Side-chain changes in a nanobody against RimP

The site on the bacterial ribosome maturation factor RimP poses a mixed chemical problem: a binder has to cover hydrophobic side chains on a helix, satisfy the backbone of a neighbouring strand, and accommodate charged residues on both. All structures and binding outcomes here are computed predictions, not measurements.

Target sequence: MAFKEKVKELLEQGLAEYPNLFLIDLNINDSNKIIITLDGDNGVQLQDCINISRSIDNNLDREEVDFALEVASAGVSLPLKLVRQYKKNIGRTLKIKTATQTIEALLLEVSDQDITVEWSSREPKKIGKGKETVVHNEKIAYAAIQEAIVIIIF

Starting nanobody, numbered sequentially along its chain: QVQLVESGGGSVQAGGSLRLSCAASGQTSSIANLGWFRQAPGKEREGVAALYRGYGVAYYADSVKGRFTVSLDNAKNTVYLQMNSLKPEDTALYYCAATLDPDKIEFGEGGFDYWGQGTQVTVSA

Structure prediction before any mutation:
């Protein structure tokens, strides 16, 4: 079994032991440097990174192959790519860019095809003077989302 | 004994970048884990990023993930913190930390035994 395929198999086996963790990216360069980026339904703890590192390192023979291994968690401020990442962020506010608008909206629901979001805006009244608060609730298909990021609270 | 000296702090406008350096001396071959911490005025010192060398793990506080990168130059015994997309909330005194004990796998002050004097980072709006 080629080195890269063995690493992929070991990673799949390791992640199966921790069902709340999932892979964002696996990169193996020509020098056998392995870089693994993880995310998790309830976040990624330090011990999670340690566990995945051991699942791979303990099952590779450094006498046979010279390699380097790095395991890290995904950044919360990076654009969301996977439906599973949207699911973990239900209840949080996203900055969402589409072809027609950029909004900051509360993520209410996530399906395989779309997300449901809610936001409010101050808009001129239809009748009378001044402005009113309008609440928007919309489904947005993933195909319509150019970029979505979690708004970080410090 | 390990000695740690930070450098590279300074003032930058929001959206800017800085790279902090931490030069290690002494028993540097025995360093198991290296970390960066920060303390903003009126707040407790908090973990920012750490390298757990025996496990190949780089770990980050949620507030800096995707913006900050920790790395190590073994030849120079220098750990770096690359800070991108800086925000006013990143203003703090930044400390380098280390431990010789590989079994200290805690992301907090208790995971580190040796500390530098700190370098100031100021991010203006």
């Amino acid at each position: 079994m080629a080195f890269k395929e063995k690493v992929k198999e070991l990673l799949e086996q390791g992640l199966a032991e921790y069902p709340n963790l999932f892979l964002i990216d696996l990169n193996i360069n020509d020098s056998n440097k392995i870089i693994i980026t993880l995310d998790g339904d309830n976040g990624v703890q330090l011990q999670d990174c340690i566990n995945i590192s051991r699942s791979i390192d303990n099952n590779l023979d450094r006498e046979e192959v010279d390699f380097a291994l790095e395991v890290a968690s995904a950044g919360v401020s990076l654009p969301l790519k996977l439906v599973r990442q949207y699911k973990k962020n239900i209840g949080r506010t996203l900055k969402i860019k589409t072809a027609t608008q950029t909004i900051e909206a509360l993520l209410l629901e996530v399906s395989d095809q779309d997300i449901t979001v809610e936001w409010s805006s101050r808009e001129p009244k239809k009748i009378g003077k001044g402005k009113e608060t309008v609440v928007h609730n919309e489904k947005i298909a993933y195909a319509a989302i150019q970029e979505a990021i979690v708004i970080i609270i410090f | 004994q390990v000695q740690l000296v930070e450098s590279g702090g300074g003032s930058v406008q929001a959206g800017g970048s800085l790279r902090l350096s931490c030069a290690a001396s002494g028993q540097t071959s025995s360093i198991a884990n290296l970390g960066w911490f920060r303390q903003a005025p009126g707040k407790e010192r908090e973990g920012v990023a750490a390298l757990y060398r025996g496990y190949g793990v780089a770990y980050y506080a949620d507030s800096v993930k995707g913006r900050f990168t920790v790395s190590l130059d073994n030849a120079k015994n220098t750990v770096y913190l690359q800070m991108n997309s800086l925000k006013p909330e990143d203003t703090a005194l930044y400390y380098c930390a280390a431990t010789l004990d590989p079994d200290k796998i805690e992301f907090g002050e208790g995971g580190f035994d040796y500390w530098g004097q700190g370098t100031q980072v100021t991010v203006s709006a």

At the start, the binder's CDR2 makes most of the contacts, pairing its backbone with target Val71 and laying side chains against the target helix at Leu46, Cys49 and Ile50.

The first mutant is G56V, in CDR2, where the glycine shares a backbone hydrogen bond with target Val71. Predicted binding goes down sharply, and no reliable pose emerges. Valine branches right beside the backbone and may crowd this pairing. Gly56 stays.

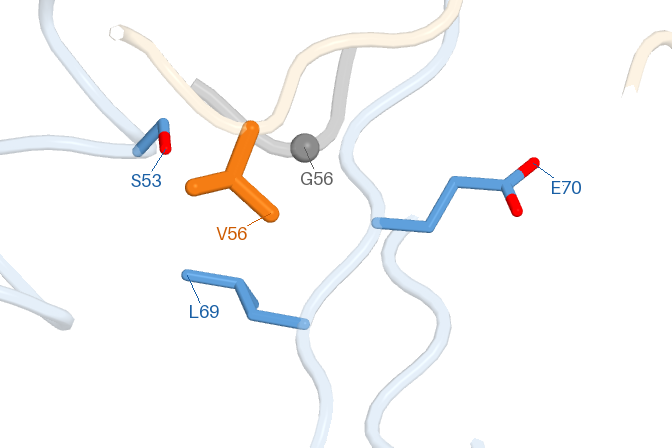
G56V near target Ser53, Leu69 and Glu70, with the old side chain gray, the new one orange and target residues blue. Dashes in these pictures mark polar contacts in a single prediction; the discussion ignores those that don't recur across predictions.

Consider Y52L, which replaces a CDR2 ring resting against target Leu46. It greatly worsens modelled binding and is dropped. With no credible pose to inspect, one guess is that leucine lacks the ring's reach and flat face.

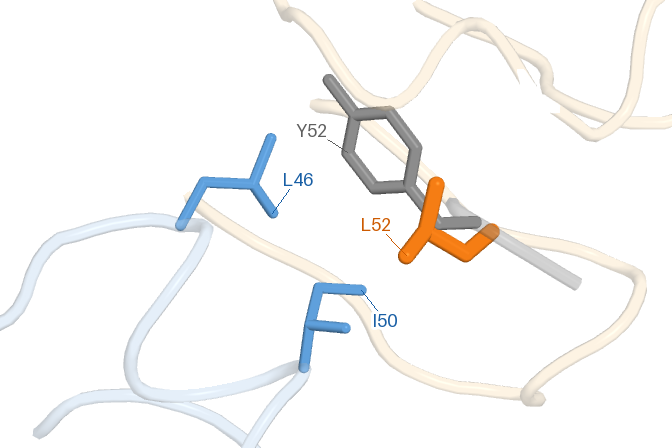
Y52L laid onto the earlier design's pose, beside target Leu46 and Ile50.

G54D/Y55V/A58F alters CDR2. Binder Gly54 has no steady contact, Tyr55 lies against target Ile50 and Arg54 and hydrogen-bonds to Arg54 and Ser53, and binder Ala58 pairs with the target backbone at Val71. If these changes are made, the binder is predicted to bind better, and this becomes the best design so far. Val55 gives up target Arg54 but keeps Ile50 and the backbone bond to Ser53. Phe58 adds packing against target Glu70, Asp54 finds no steady partner, and binder Ile105 now meets target Leu46. The added packing may explain the gain, though no single change can be credited.

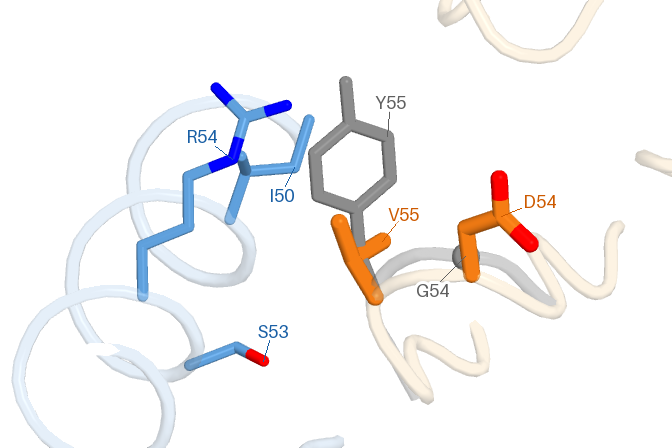
Y55V and G54D with target Ile50, Ser53 and Arg54.

Here F58Y/Y59A/E106K is examined. In CDR2, Phe58 contacts target Glu70 and Val71, while Tyr59 covers target Gln45 and Leu46 and hydrogen-bonds to the Val44 backbone. Glu106 of CDR3 only grazes target Leu46. Predicted binding is severely diminished, leaving no dependable pose, and the mutant is discarded. Stripping away the Tyr59 ring is a plausible cause, but the changes are not separated.

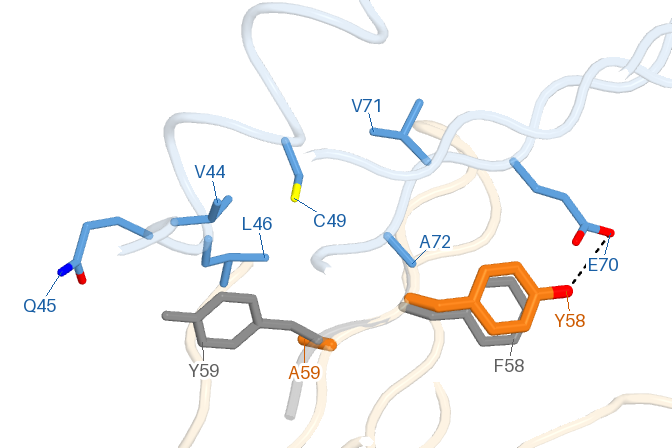
F58Y and Y59A among target Val44, Gln45, Leu46, Glu70 and Val71.

V55F/G56E/F107I replaces binder Val55, which contacts target Ile50 and Ser53, binder Gly56, paired with target Val71, and Phe107 of CDR3, which brushes target Leu46. With these changes, the binder is expected to bind far less tightly, so none is kept. No convincing pose forms. Glu56 might be repelled by target Asp57 or Glu70, although the other changes could also contribute.

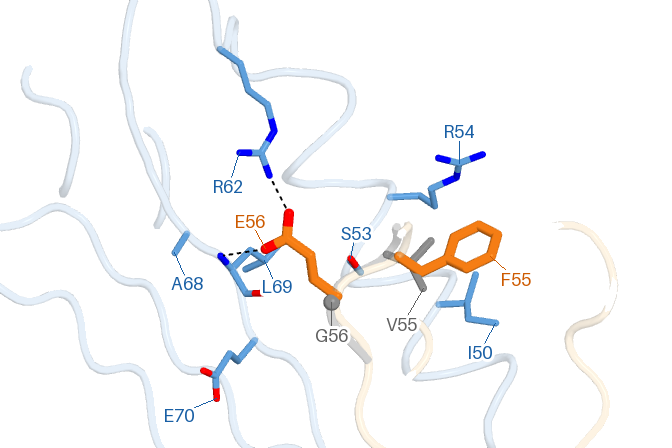
G56E and V55F with target Ile50, Ser53, Arg54, Arg62, Leu69 and Glu70.

I105L reshapes a CDR3 side chain that sits against target Leu46 and Ile50. Computed binding goes up, and the change is carried forward. Leu105 keeps only the Ile50 contact, so the contacts do not explain the gain. Perhaps leucine's shape fits the helix more comfortably.

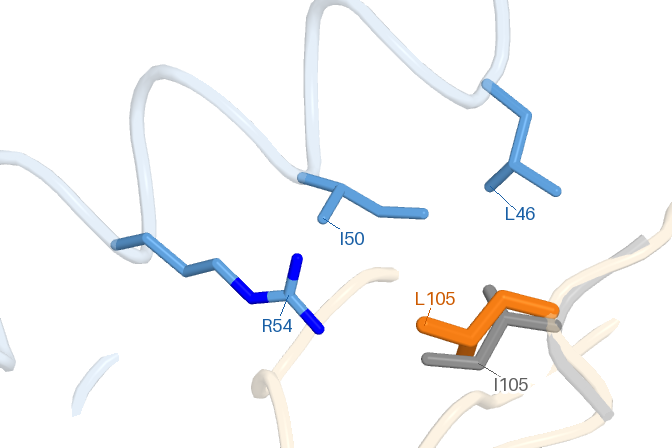
I105L beside target Leu46, Ile50 and Arg54.

Consider Y52F, which removes the hydroxyl from the binder ring lying on target Leu46. It leaves predicted binding about the same, and Tyr52 is retained. Phe52 makes the same contact, suggesting that the hydroxyl contributes little.

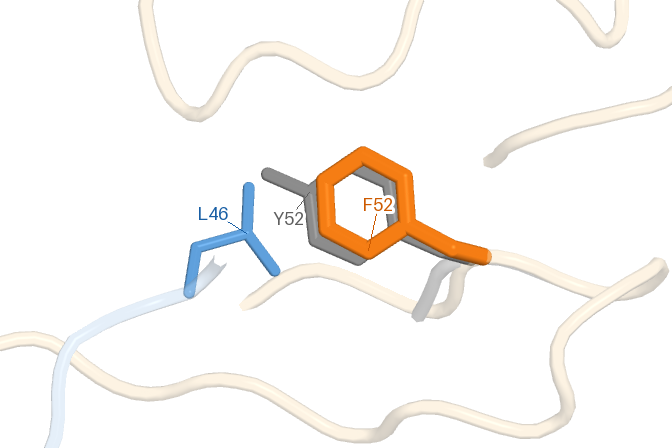
Y52F beside target Leu46.

Y52H swaps that same tyrosine on target Leu46 for a smaller, more polar ring. If this change is made, the binder is predicted to bind far worse, with no trustworthy pose, so Tyr52 again stays. Taken with leucine and phenylalanine, histidine suggests that this position needs a broad, hydrophobic, six-membered ring.

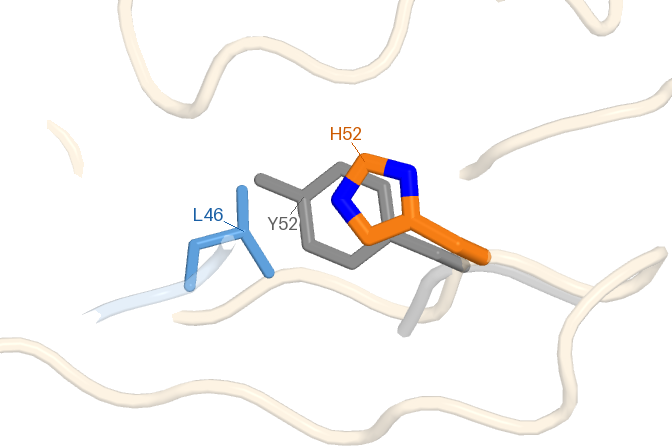
Y52H beside target Leu46.

Here F107W is examined, enlarging the CDR3 ring that skims target Leu46. Modelled binding is essentially unaffected, and Phe107 remains. Trp107 is just as peripheral, which probably explains the indifference. Binder Tyr59 gains a hydrogen bond to the target Leu46 backbone without evident benefit.

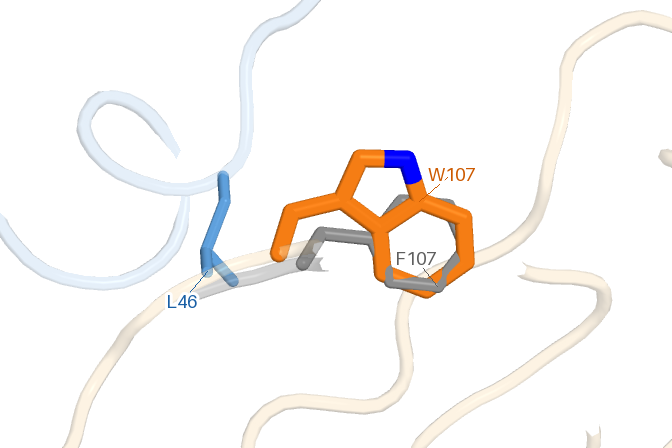
F107W beside target Leu46.

G56Y puts a ring on the binder position that so far only pairs its backbone with target Val71. With this change, the binder is expected to bind more tightly, making it the best design so far. Tyr56 keeps the pairing, lies against target Asp57 and Leu69, and hydrogen-bonds to target Arg62. Binder Phe58 gains target Ala72 and a backbone bond with Ser73. That serine also meets binder Tyr59 but loses its bond to framework Lys65. Glycine is evidently not required: unlike valine, tyrosine branches farther from the backbone, and may reach new surface without crowding the strand.

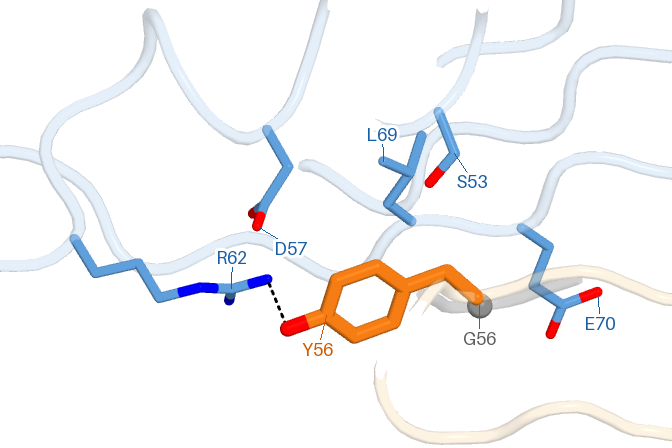
G56Y among target Ser53, Asp57, Arg62, Leu69 and Glu70.

V55Y/Y56G/F58K changes binder Val55 on target Ile50, removes the Tyr56 ring from target Asp57, Arg62 and Leu69, and replaces Phe58 along target Glu70 to Ser73. Predicted binding goes down, and the mutant is set aside. Tyr55 regains target Arg54 and Lys58 forms a salt bridge with target Glu70, but the Tyr56 side-chain contacts vanish, and position 58 loses target Ala72 and Ser73. The new polar contacts apparently do not repay the lost packing and backbone pairing.

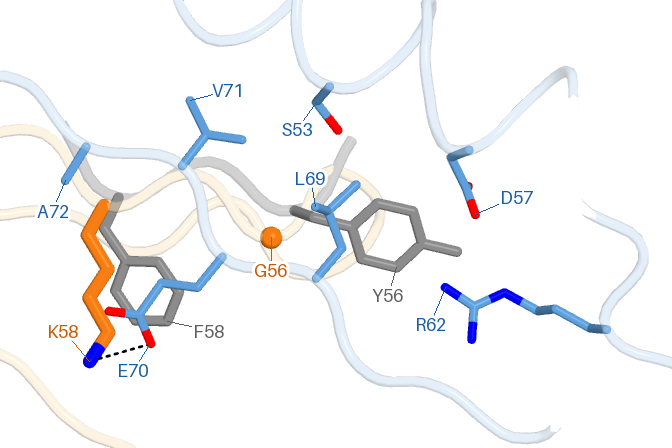
F58K and Y56G with target Asp57, Arg62, Leu69, Glu70 and Ala72.

Consider V57F, which enlarges the CDR2 valine nestled against target Cys49 and Ile50. It worsens computed binding drastically and is not kept. No reliable pose remains, probably because a ring cannot fit against the helix while the flanking binder residues pair with the strand.

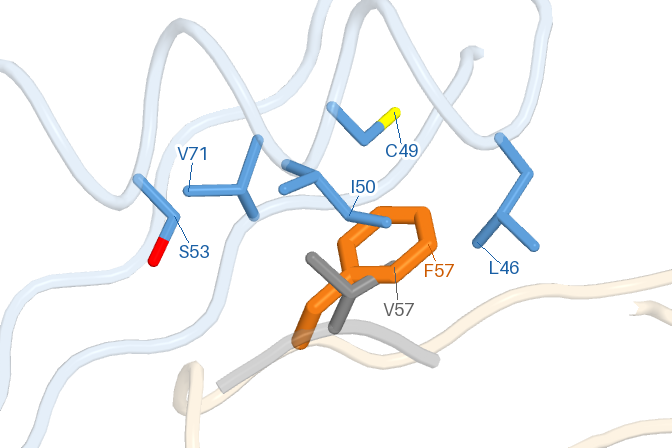
V57F among target Leu46, Cys49, Ile50, Ser53 and Val71.

V55Y/Y56G/L105I restores starting residues where binder Val55 and Leu105 touch target Ile50, and Tyr56 reaches target Asp57, Arg62 and Leu69. If these changes are made, the binder is predicted to bind worse, so they are dropped. Tyr55 recovers target Arg54 and Ile105 recovers target Leu46, but Gly56 offers only its backbone, and Phe58 loses target Ala72 and Ser73. The decline is consistent with undoing G56Y and I105L, each favorable alone.

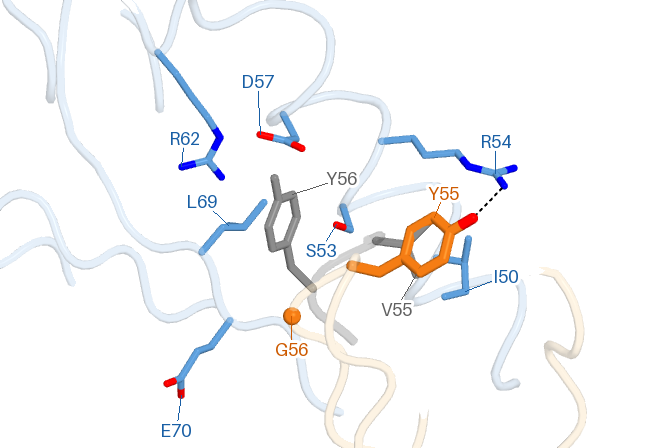
Y56G and V55Y with target Ile50, Arg54, Asp57, Arg62 and Leu69.

Here Y56F is examined, deleting the binder hydroxyl that bonds to target Arg62. Predicted binding is about unchanged, and Tyr56 stays. Phe56 loses that bond but still covers target Asp57 and Leu69 and pairs with Val71, so the ring likely supplies most of the benefit.

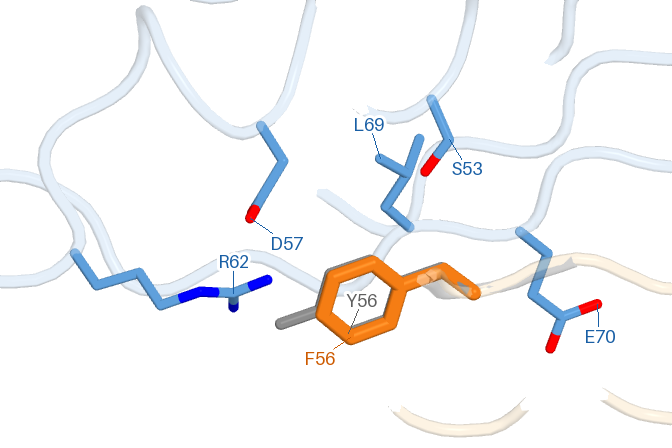
Y56F among target Ser53, Asp57, Arg62, Leu69 and Glu70.

F58D replaces the binder residue that rests on target Glu70 and Ala72 and pairs with the Val71 and Ser73 backbone. With this change, the binder is expected to bind less tightly, and Phe58 is retained. Asp58 keeps target Glu70 and Val71 but loses Ala72 and Ser73. Its carboxylate sits close to that of Glu70, so repulsion probably compounds the lost packing.

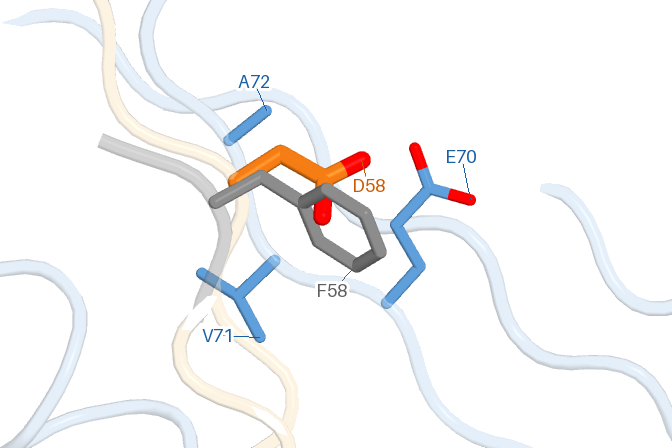
F58D beside target Glu70, Val71 and Ala72.

The best design overall carries G54D/Y55V/G56Y/A58F/I105L. It is predicted to bind far better than the start, with moderate confidence in the modelled interface.

Final sequence: QVQLVESGGGSVQAGGSLRLSCAASGQTSSIANLGWFRQAPGKEREGVAALYRDVYVFYYADSVKGRFTVSLDNAKNTVYLQMNSLKPEDTALYYCAATLDPDKLEFGEGGFDYWGQGTQVTVSA

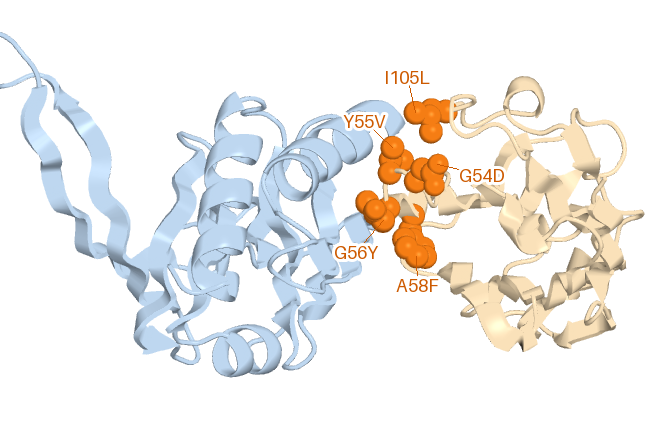
The final complex, with the target pale blue, the binder pale orange and side chains that differ from the start as orange spheres.

The predictions favor a binder whose backbone, at positions 56, 58 and 60, hydrogen-bonds to target Val71 and Ser73, with aromatic side chains alongside. Tyrosine or phenylalanine at binder 56 covers target Asp57 and Leu69, and phenylalanine at 58 covers target Glu70 and Ala72. Toward the helix, they favor tyrosine or phenylalanine at binder 52 on target Leu46, a compact valine at 57 on target Cys49 and Ile50, and leucine at 105 on Ile50. Binder Val55 and Tyr59 also carry contacts, though neither is tested alone.

The changes to avoid in the binder are leucine or histidine at 52, valine at 56, a bulky ring at 57 and aspartate at 58. On the weaker evidence of combined changes, the predictions also disfavor glutamate at 56 and removal of the ring at 59.